Target, a DUF4136 domain-containing protein from the Bacteroidota/Chlorobiota group: MINCAGSRQTDAEFQEVKTEVINNEFNIVFNSTISALREQGFYVNLIDKLQGQISAEYRFTRNSDFNGDFFEGYNPRAATSMRIDASLKELNNNRTFIEITLLESFPPPQTSYNIRIDEGSTRVVRRSHQYDTIFMEIKTRAEQSGADS

Starting design, a 92-residue minibinder: GLSRSEYRAARRALRRLAGMDVFDDSDSSAAARRKRREFRRLFRAAYWIVRRNRDGGGDADVARAITSILRRMFRLMSPPARREFRRRYGIQ

The site centred on a target helix carrying H129, D132, T133, M136 and E137, flanked by the target's acidic E13, E20, D69 and E72. The binder's second helix lay against it, presenting arginines and aromatic side chains, while its first helix reached target E72, G73, R127 and H129.

All structures and outcomes here came from computation, and none from experiment. Each mutant was compared with the template, the best design up to that point. Residues are the binder's unless marked as the target's.

## Mutant 1

Replacing R with V at position 33 gave a predicted interface about as good as the template's, so the template stayed. Valine rested against target E13 from helix 2, as arginine had, suggesting that this contact did not need a positive charge. The pose shifted and R15 lost its salt bridges to target D69 and E72, at no evident net cost.

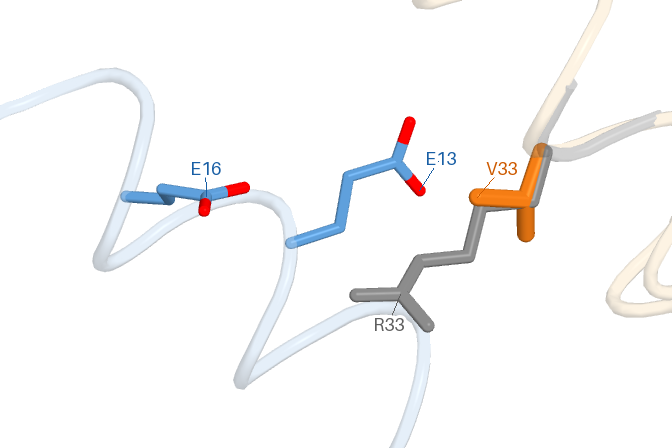
R to V at position 33 near target E13 and E16, with the old side chain gray, the new one orange and target residues blue. Only one of the repeated predictions is pictured each time, with dashes for its possible hydrogen bonds; only those that persist from model to model count as bonds in the text.

## Mutant 2

With D to E at position 21 and F to N at position 39, predicted affinity fell sharply, and both were discarded. D21 had formed a salt bridge with target R127, and F39 had leaned on target H129. The mutant could not be placed reliably. Trading an aromatic ring for a small polar amide may have removed useful packing, though the longer acid could also have contributed.

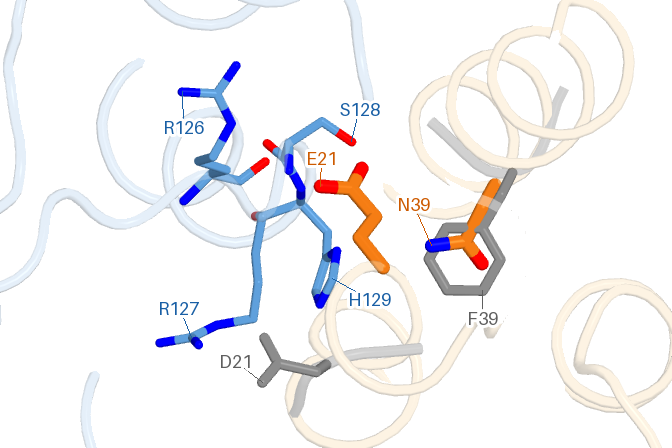
D to E at position 21 and F to N at position 39, laid onto the template's pose, with target R127 and H129.

## Mutant 3

Next came F to Y at position 39 and R to F at position 44, which hurt predicted binding badly and were dropped. No dependable pose emerged. R44, on helix 2, had bridged target E20 and D132, which phenylalanine cannot do. Tyrosine also added a hydroxyl to the ring that had met target H129, so the cause remained ambiguous.

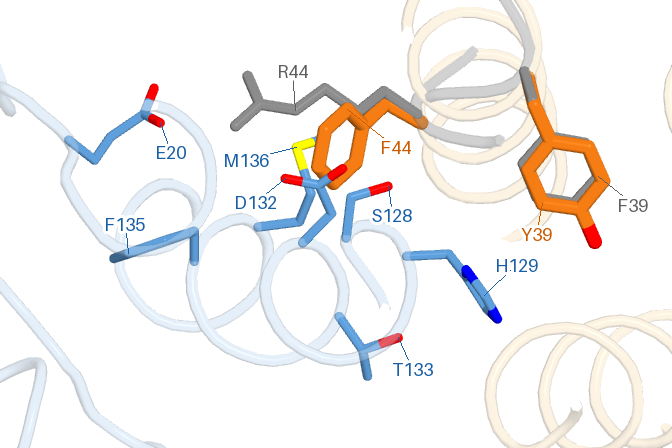
F to Y at position 39 and R to F at position 44, laid onto the template's pose, with target E20, H129 and D132.

## Mutant 4

The predicted effect of S to A at position 26 was neutral, leaving the template unchanged. This loop residue only grazed target R8 in either form, so the serine hydroxyl probably contributed little.

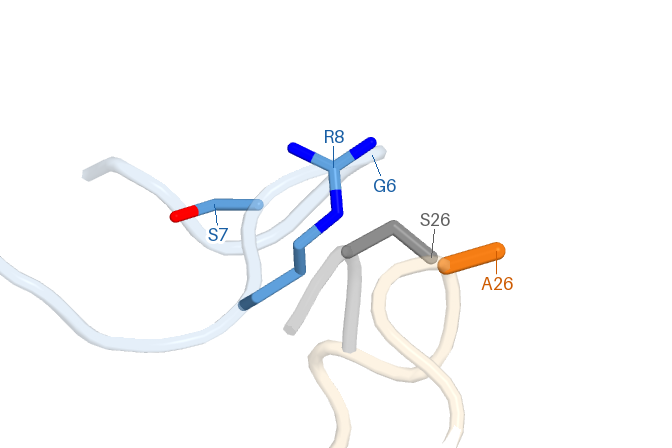
S to A at position 26, with target G6, S7 and R8.

## Mutant 5

Following G to S at position 19 and V to E at position 22, the target was expected to be bound better, and this mutant became the template. Both positions lay in helix 1. G19 had skimmed target Y74, R127 and Q130, whereas serine skimmed target H129. V22 had rested on that histidine, but glutamate found no lasting partner.

The pose moved: A18 settled against target H129, the backbone hydrogen bonds from L17 and M20 to it disappeared, and D21 stopped packing against target R127. The gain may have come from reseating the helix, but neither replacement could be credited alone.

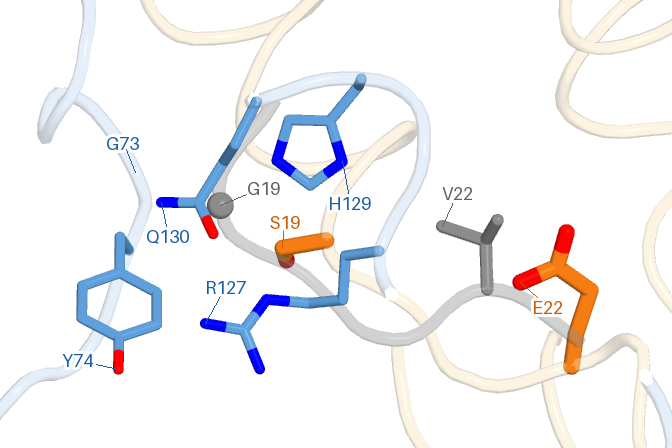
G to S at position 19 and V to E at position 22, with target Y74, R127 and H129.

## Mutant 6

Combining R to E at position 8 with R to E at position 15 gave a much poorer predicted interface, and the template was retained. R8 had no regular partner, but R15 had lain against target D69 and E72, hydrogen bonding to the former's backbone. The mutant had no trustworthy pose, plausibly because the new negative charges were repelled by this acidic loop.

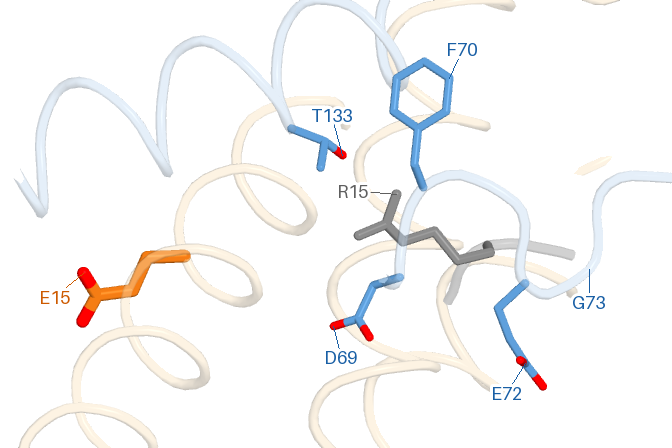
R to E at position 15, laid onto the template's pose, with target D69 and E72.

## Mutant 7

With D to E at position 25, R to E at position 44 and Y to R at position 89, modelled affinity dropped steeply, and none was kept. The pose became uncertain. Of the original residues, only R44 had held steady contacts in the template. Placing an acid between target E20 and D132 would turn attraction into repulsion, making that replacement the likeliest cause.

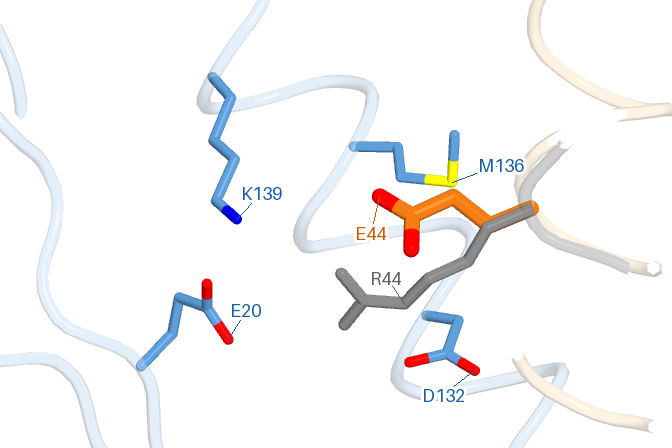
R to E at position 44, laid onto the template's pose, with target E20, D132 and K139.

## Mutant 8

This mutant carried R to Q at position 15, D to F at position 21 and S to D at position 26. Together they helped predicted binding and were carried forward. Glutamine gave up arginine's contacts with target D69, but lay against target E72 and G73 and hydrogen bonded to target H129. A neutral amide, able to donate and accept hydrogen bonds, apparently suited this spot.

Position 21 stayed out of regular contact, and position 26 still just brushed target R8. Elsewhere, Y7 and R11 reached target D69, and E22 gained a hydrogen bond to target H129 while A18 lost one. The benefit could be assigned only to the set.

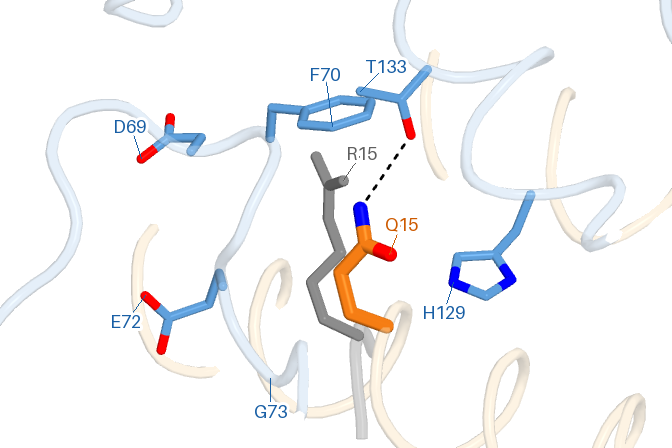
R to Q at position 15, with target D69, E72, G73 and H129.

## Mutant 9

The modelled effect of R to Q at position 44 with R to W at position 52 was strongly detrimental, and both were rejected. Glutamine still touched target D132 and M136, but a hydrogen bond to the aspartate replaced the salt bridges to target E20 and D132. Tryptophan merely brushed target E143, where R52 had held no firm contact. E22 also lost its bond to target H129, and R51 left target T140. Since much of the packing at position 44 survived, the missing charge was a plausible explanation.

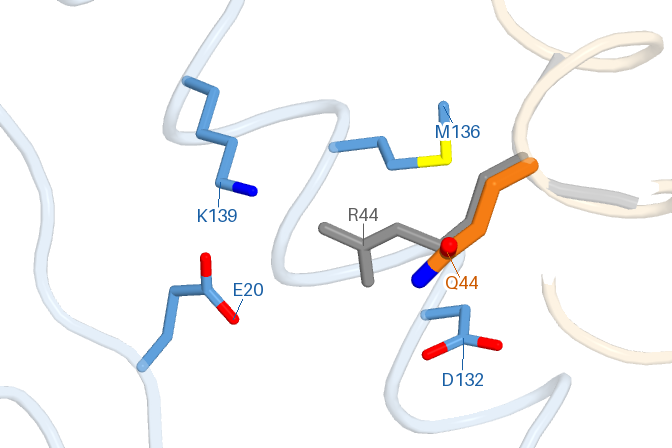
R to Q at position 44, with target E20, D132 and M136.

## Mutant 10

After W to L at position 48, the binder was predicted to hold the target better, and it became the template. Tryptophan had reached from helix 2 to target M136 and E143, while leucine touched only the methionine. A smaller aliphatic side chain may have fitted that hydrophobic partner more comfortably. Farther away, R16 gained a salt bridge to target E72, and Y7 and R11 let go of target D69.

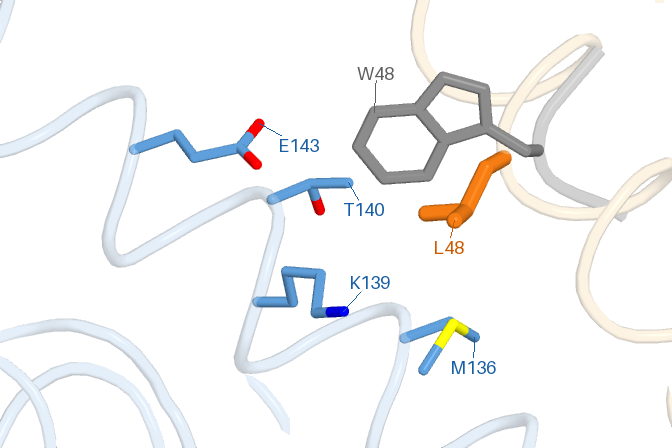
W to L at position 48, with target M136 and E143.

## Mutant 11

For R to Y at position 16 with G to R at position 56, the predicted interface was far worse, so neither was adopted. Tyrosine lay against target G73, giving up R16's salt bridge to target E72, which probably mattered. Loop position 56 stayed clear of the target. R11 regained a hydrogen bond to the backbone of target D69, but Q15 slipped off target E72 and R44 off target M136.

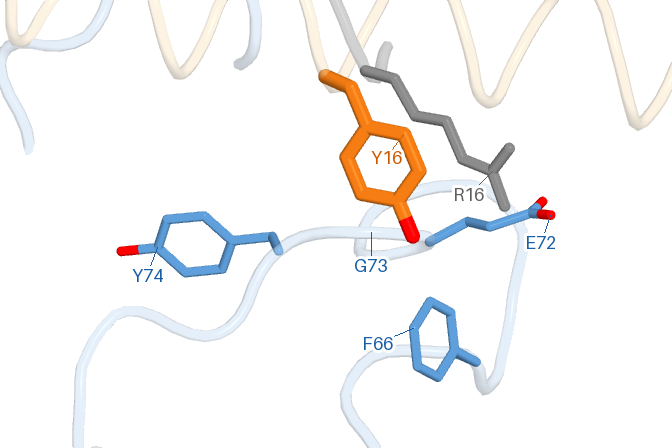
R to Y at position 16, with target E72 and G73.

## Mutant 12

With D to T at position 26 and R to I at position 37, expected affinity decreased greatly, and the template stood. D26 had lightly touched the target loop from C4 to R8, and threonine lost that touch. Position 37, in helix 2, had no stable partner before or after. These small changes did not explain so large a drop.

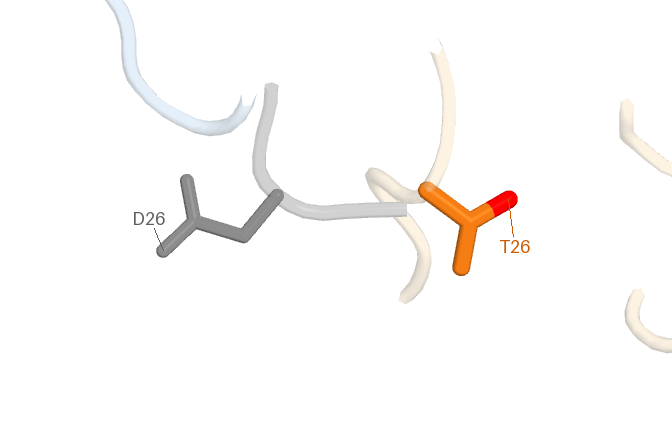
D to T at position 26, with the old binder laid onto the new pose and no target residue near enough to draw.

## Mutant 13

Then came D to E at position 26 and R to L at position 52, which severely hurt modelled binding and were set aside. Glutamate kept only a faint contact with target R8. In this template R52 had formed a salt bridge with target E143, and leucine left the interface. That lost charge pair may have contributed, although E22 gained contact with target H129.

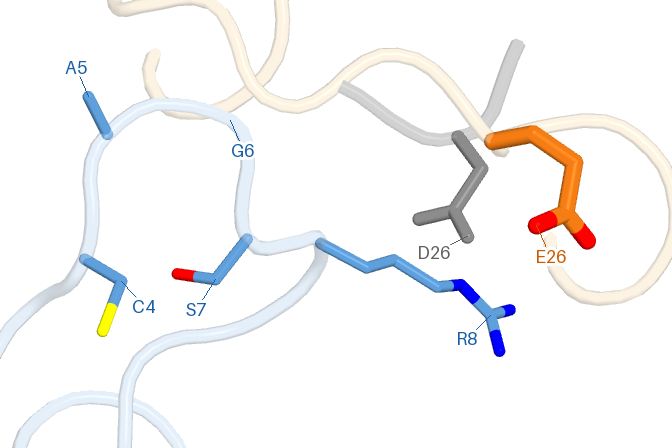
D to E at position 26, with target C4, G6, S7 and R8.

## Mutant 14

The computed effect of R to F at position 44 with L to K at position 48 was very unfavorable, and the template was kept. No convincing pose was found. Phenylalanine again removed the charge facing target E20 and D132, while lysine put a charge where leucine had met target M136. Either could have disrupted this part of helix 2.

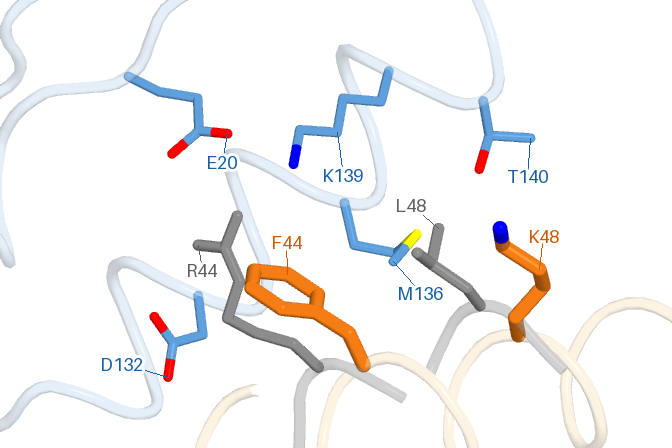
R to F at position 44 and L to K at position 48, with target E20, D132 and M136.

## Mutant 15

Following E to D at position 22 and V to I at position 50, the target was expected to be bound about as well, and the template remained. The shorter acid left target R127 and only skimmed target R8, while position 50 stayed out of contact. Both conservative replacements seemed tolerable together.

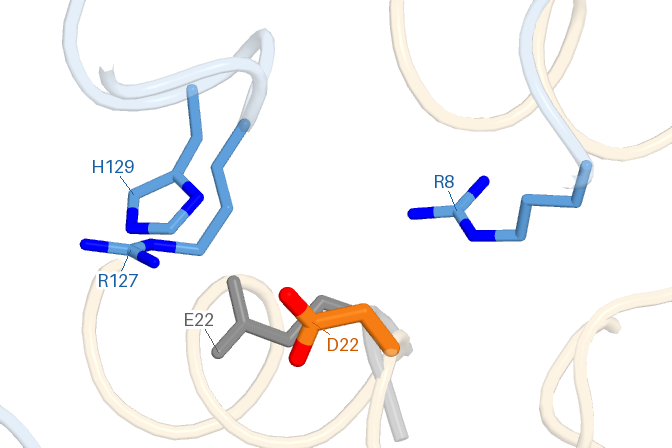
E to D at position 22, with target R8, R127 and H129.

## Mutant 16

Replacing R with A at position 64 left the predicted interface essentially level, and it was not carried forward. This helix 3 position had no consistent target contact in either form, so its charge was probably dispensable.

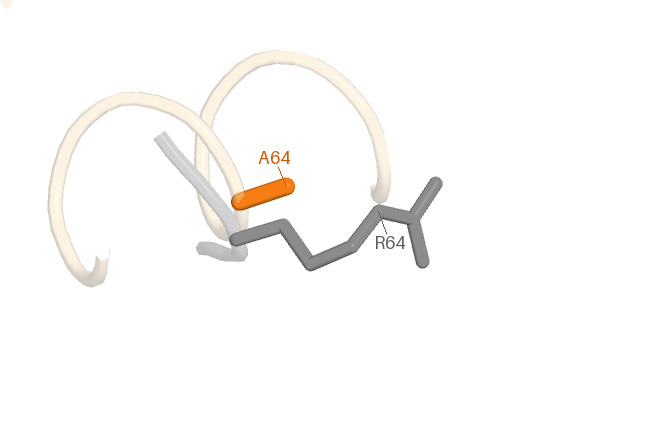
R to A at position 64, with no target residue near enough to draw.

## Mutant 17

With R to F at position 12 and R to K at position 40, predicted affinity was much lower, and both were discarded. R12 had formed a salt bridge with target E72, while R40 had formed one with target D132 and rested on target V17. The mutant's placement was unreliable. Phenylalanine removed one charge, and lysine, though positive, lacked arginine's broad hydrogen-bonding group. Their effects could not be separated.

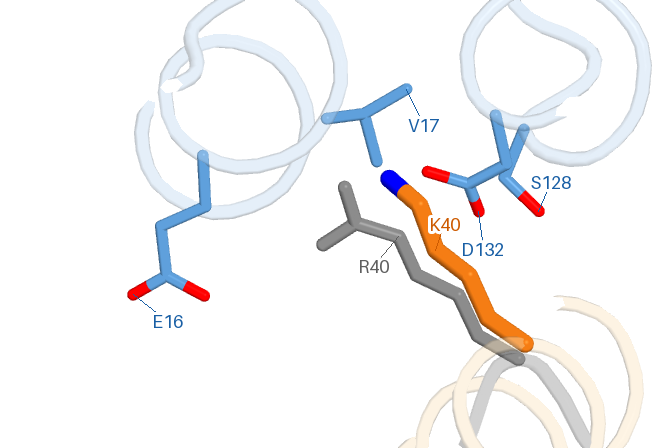
R to K at position 40, laid onto the template's pose, with target V17 and D132.

## Mutant 18

This mutant combined Q to P at position 15, F to K at position 43 and L to I at position 48. They greatly harmed predicted binding, gave no credible pose and were not kept. Q15 had hydrogen bonded to target T133 in this template, and proline could both remove that bond and distort helix 1. Lysine replaced a ring lying on target H129 and D132, and isoleucine changed the shape facing target M136. Any of these might have contributed.

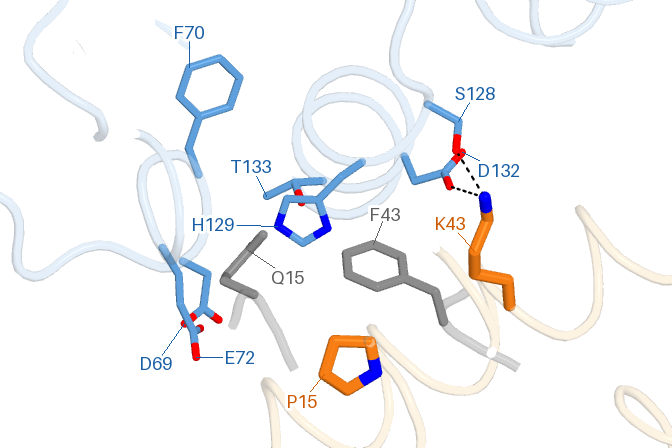
Q to P at position 15 and F to K at position 43, with target E72, H129, D132 and T133.

## What the predictions favored

The best design was mutant 10: GLSRSEYRAARRALQRLASMFEFDDDDSSAAARRKRREFRRLFRAAYLIVRRNRDGGGDADVARAITSILRRMFRLMSPPARREFRRRYGIQ

It carried Q15, S19, F21, E22, D26 and L48, had a confidently modelled interface, and was predicted to bind far better than the starting design.

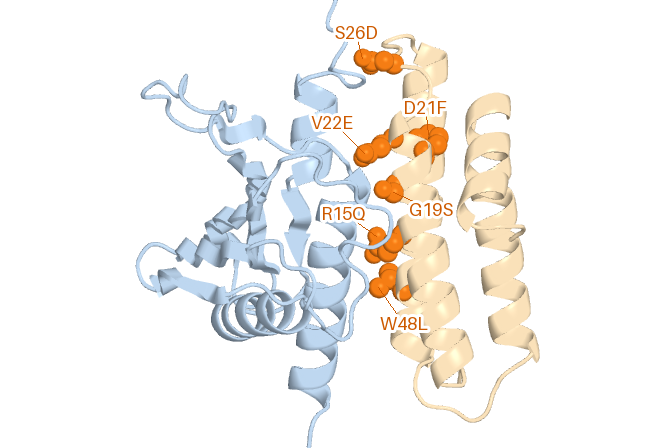
The final complex, with the target pale blue, the binder pale orange and the side chains that differ from the start as orange spheres.

The predictions favored a binder that met this acidic surface with arginines: R40 and R44 at target D132, R44 also at target E20, and R12 and R16 at target E72. Around them, R36, R51, R52 and R54 paired with target E13, E137, E143 and E39, respectively. Among these charges, F43 covered target H129, while Y47 and L48 covered target M136, with leucine preferred to tryptophan at position 48. On helix 1, the favored design used a neutral polar Q15 and small residues at positions 18 and 19, beside target H129 and G73.

The predictions argued against removing or reversing the charge at position 44, stripping the arginines facing target E72, putting an acid or proline at position 15, and placing polar or charged side chains at positions 39, 43 and 48. Each of these warnings came from mutants with several replacements, so they remained inferences about individual positions.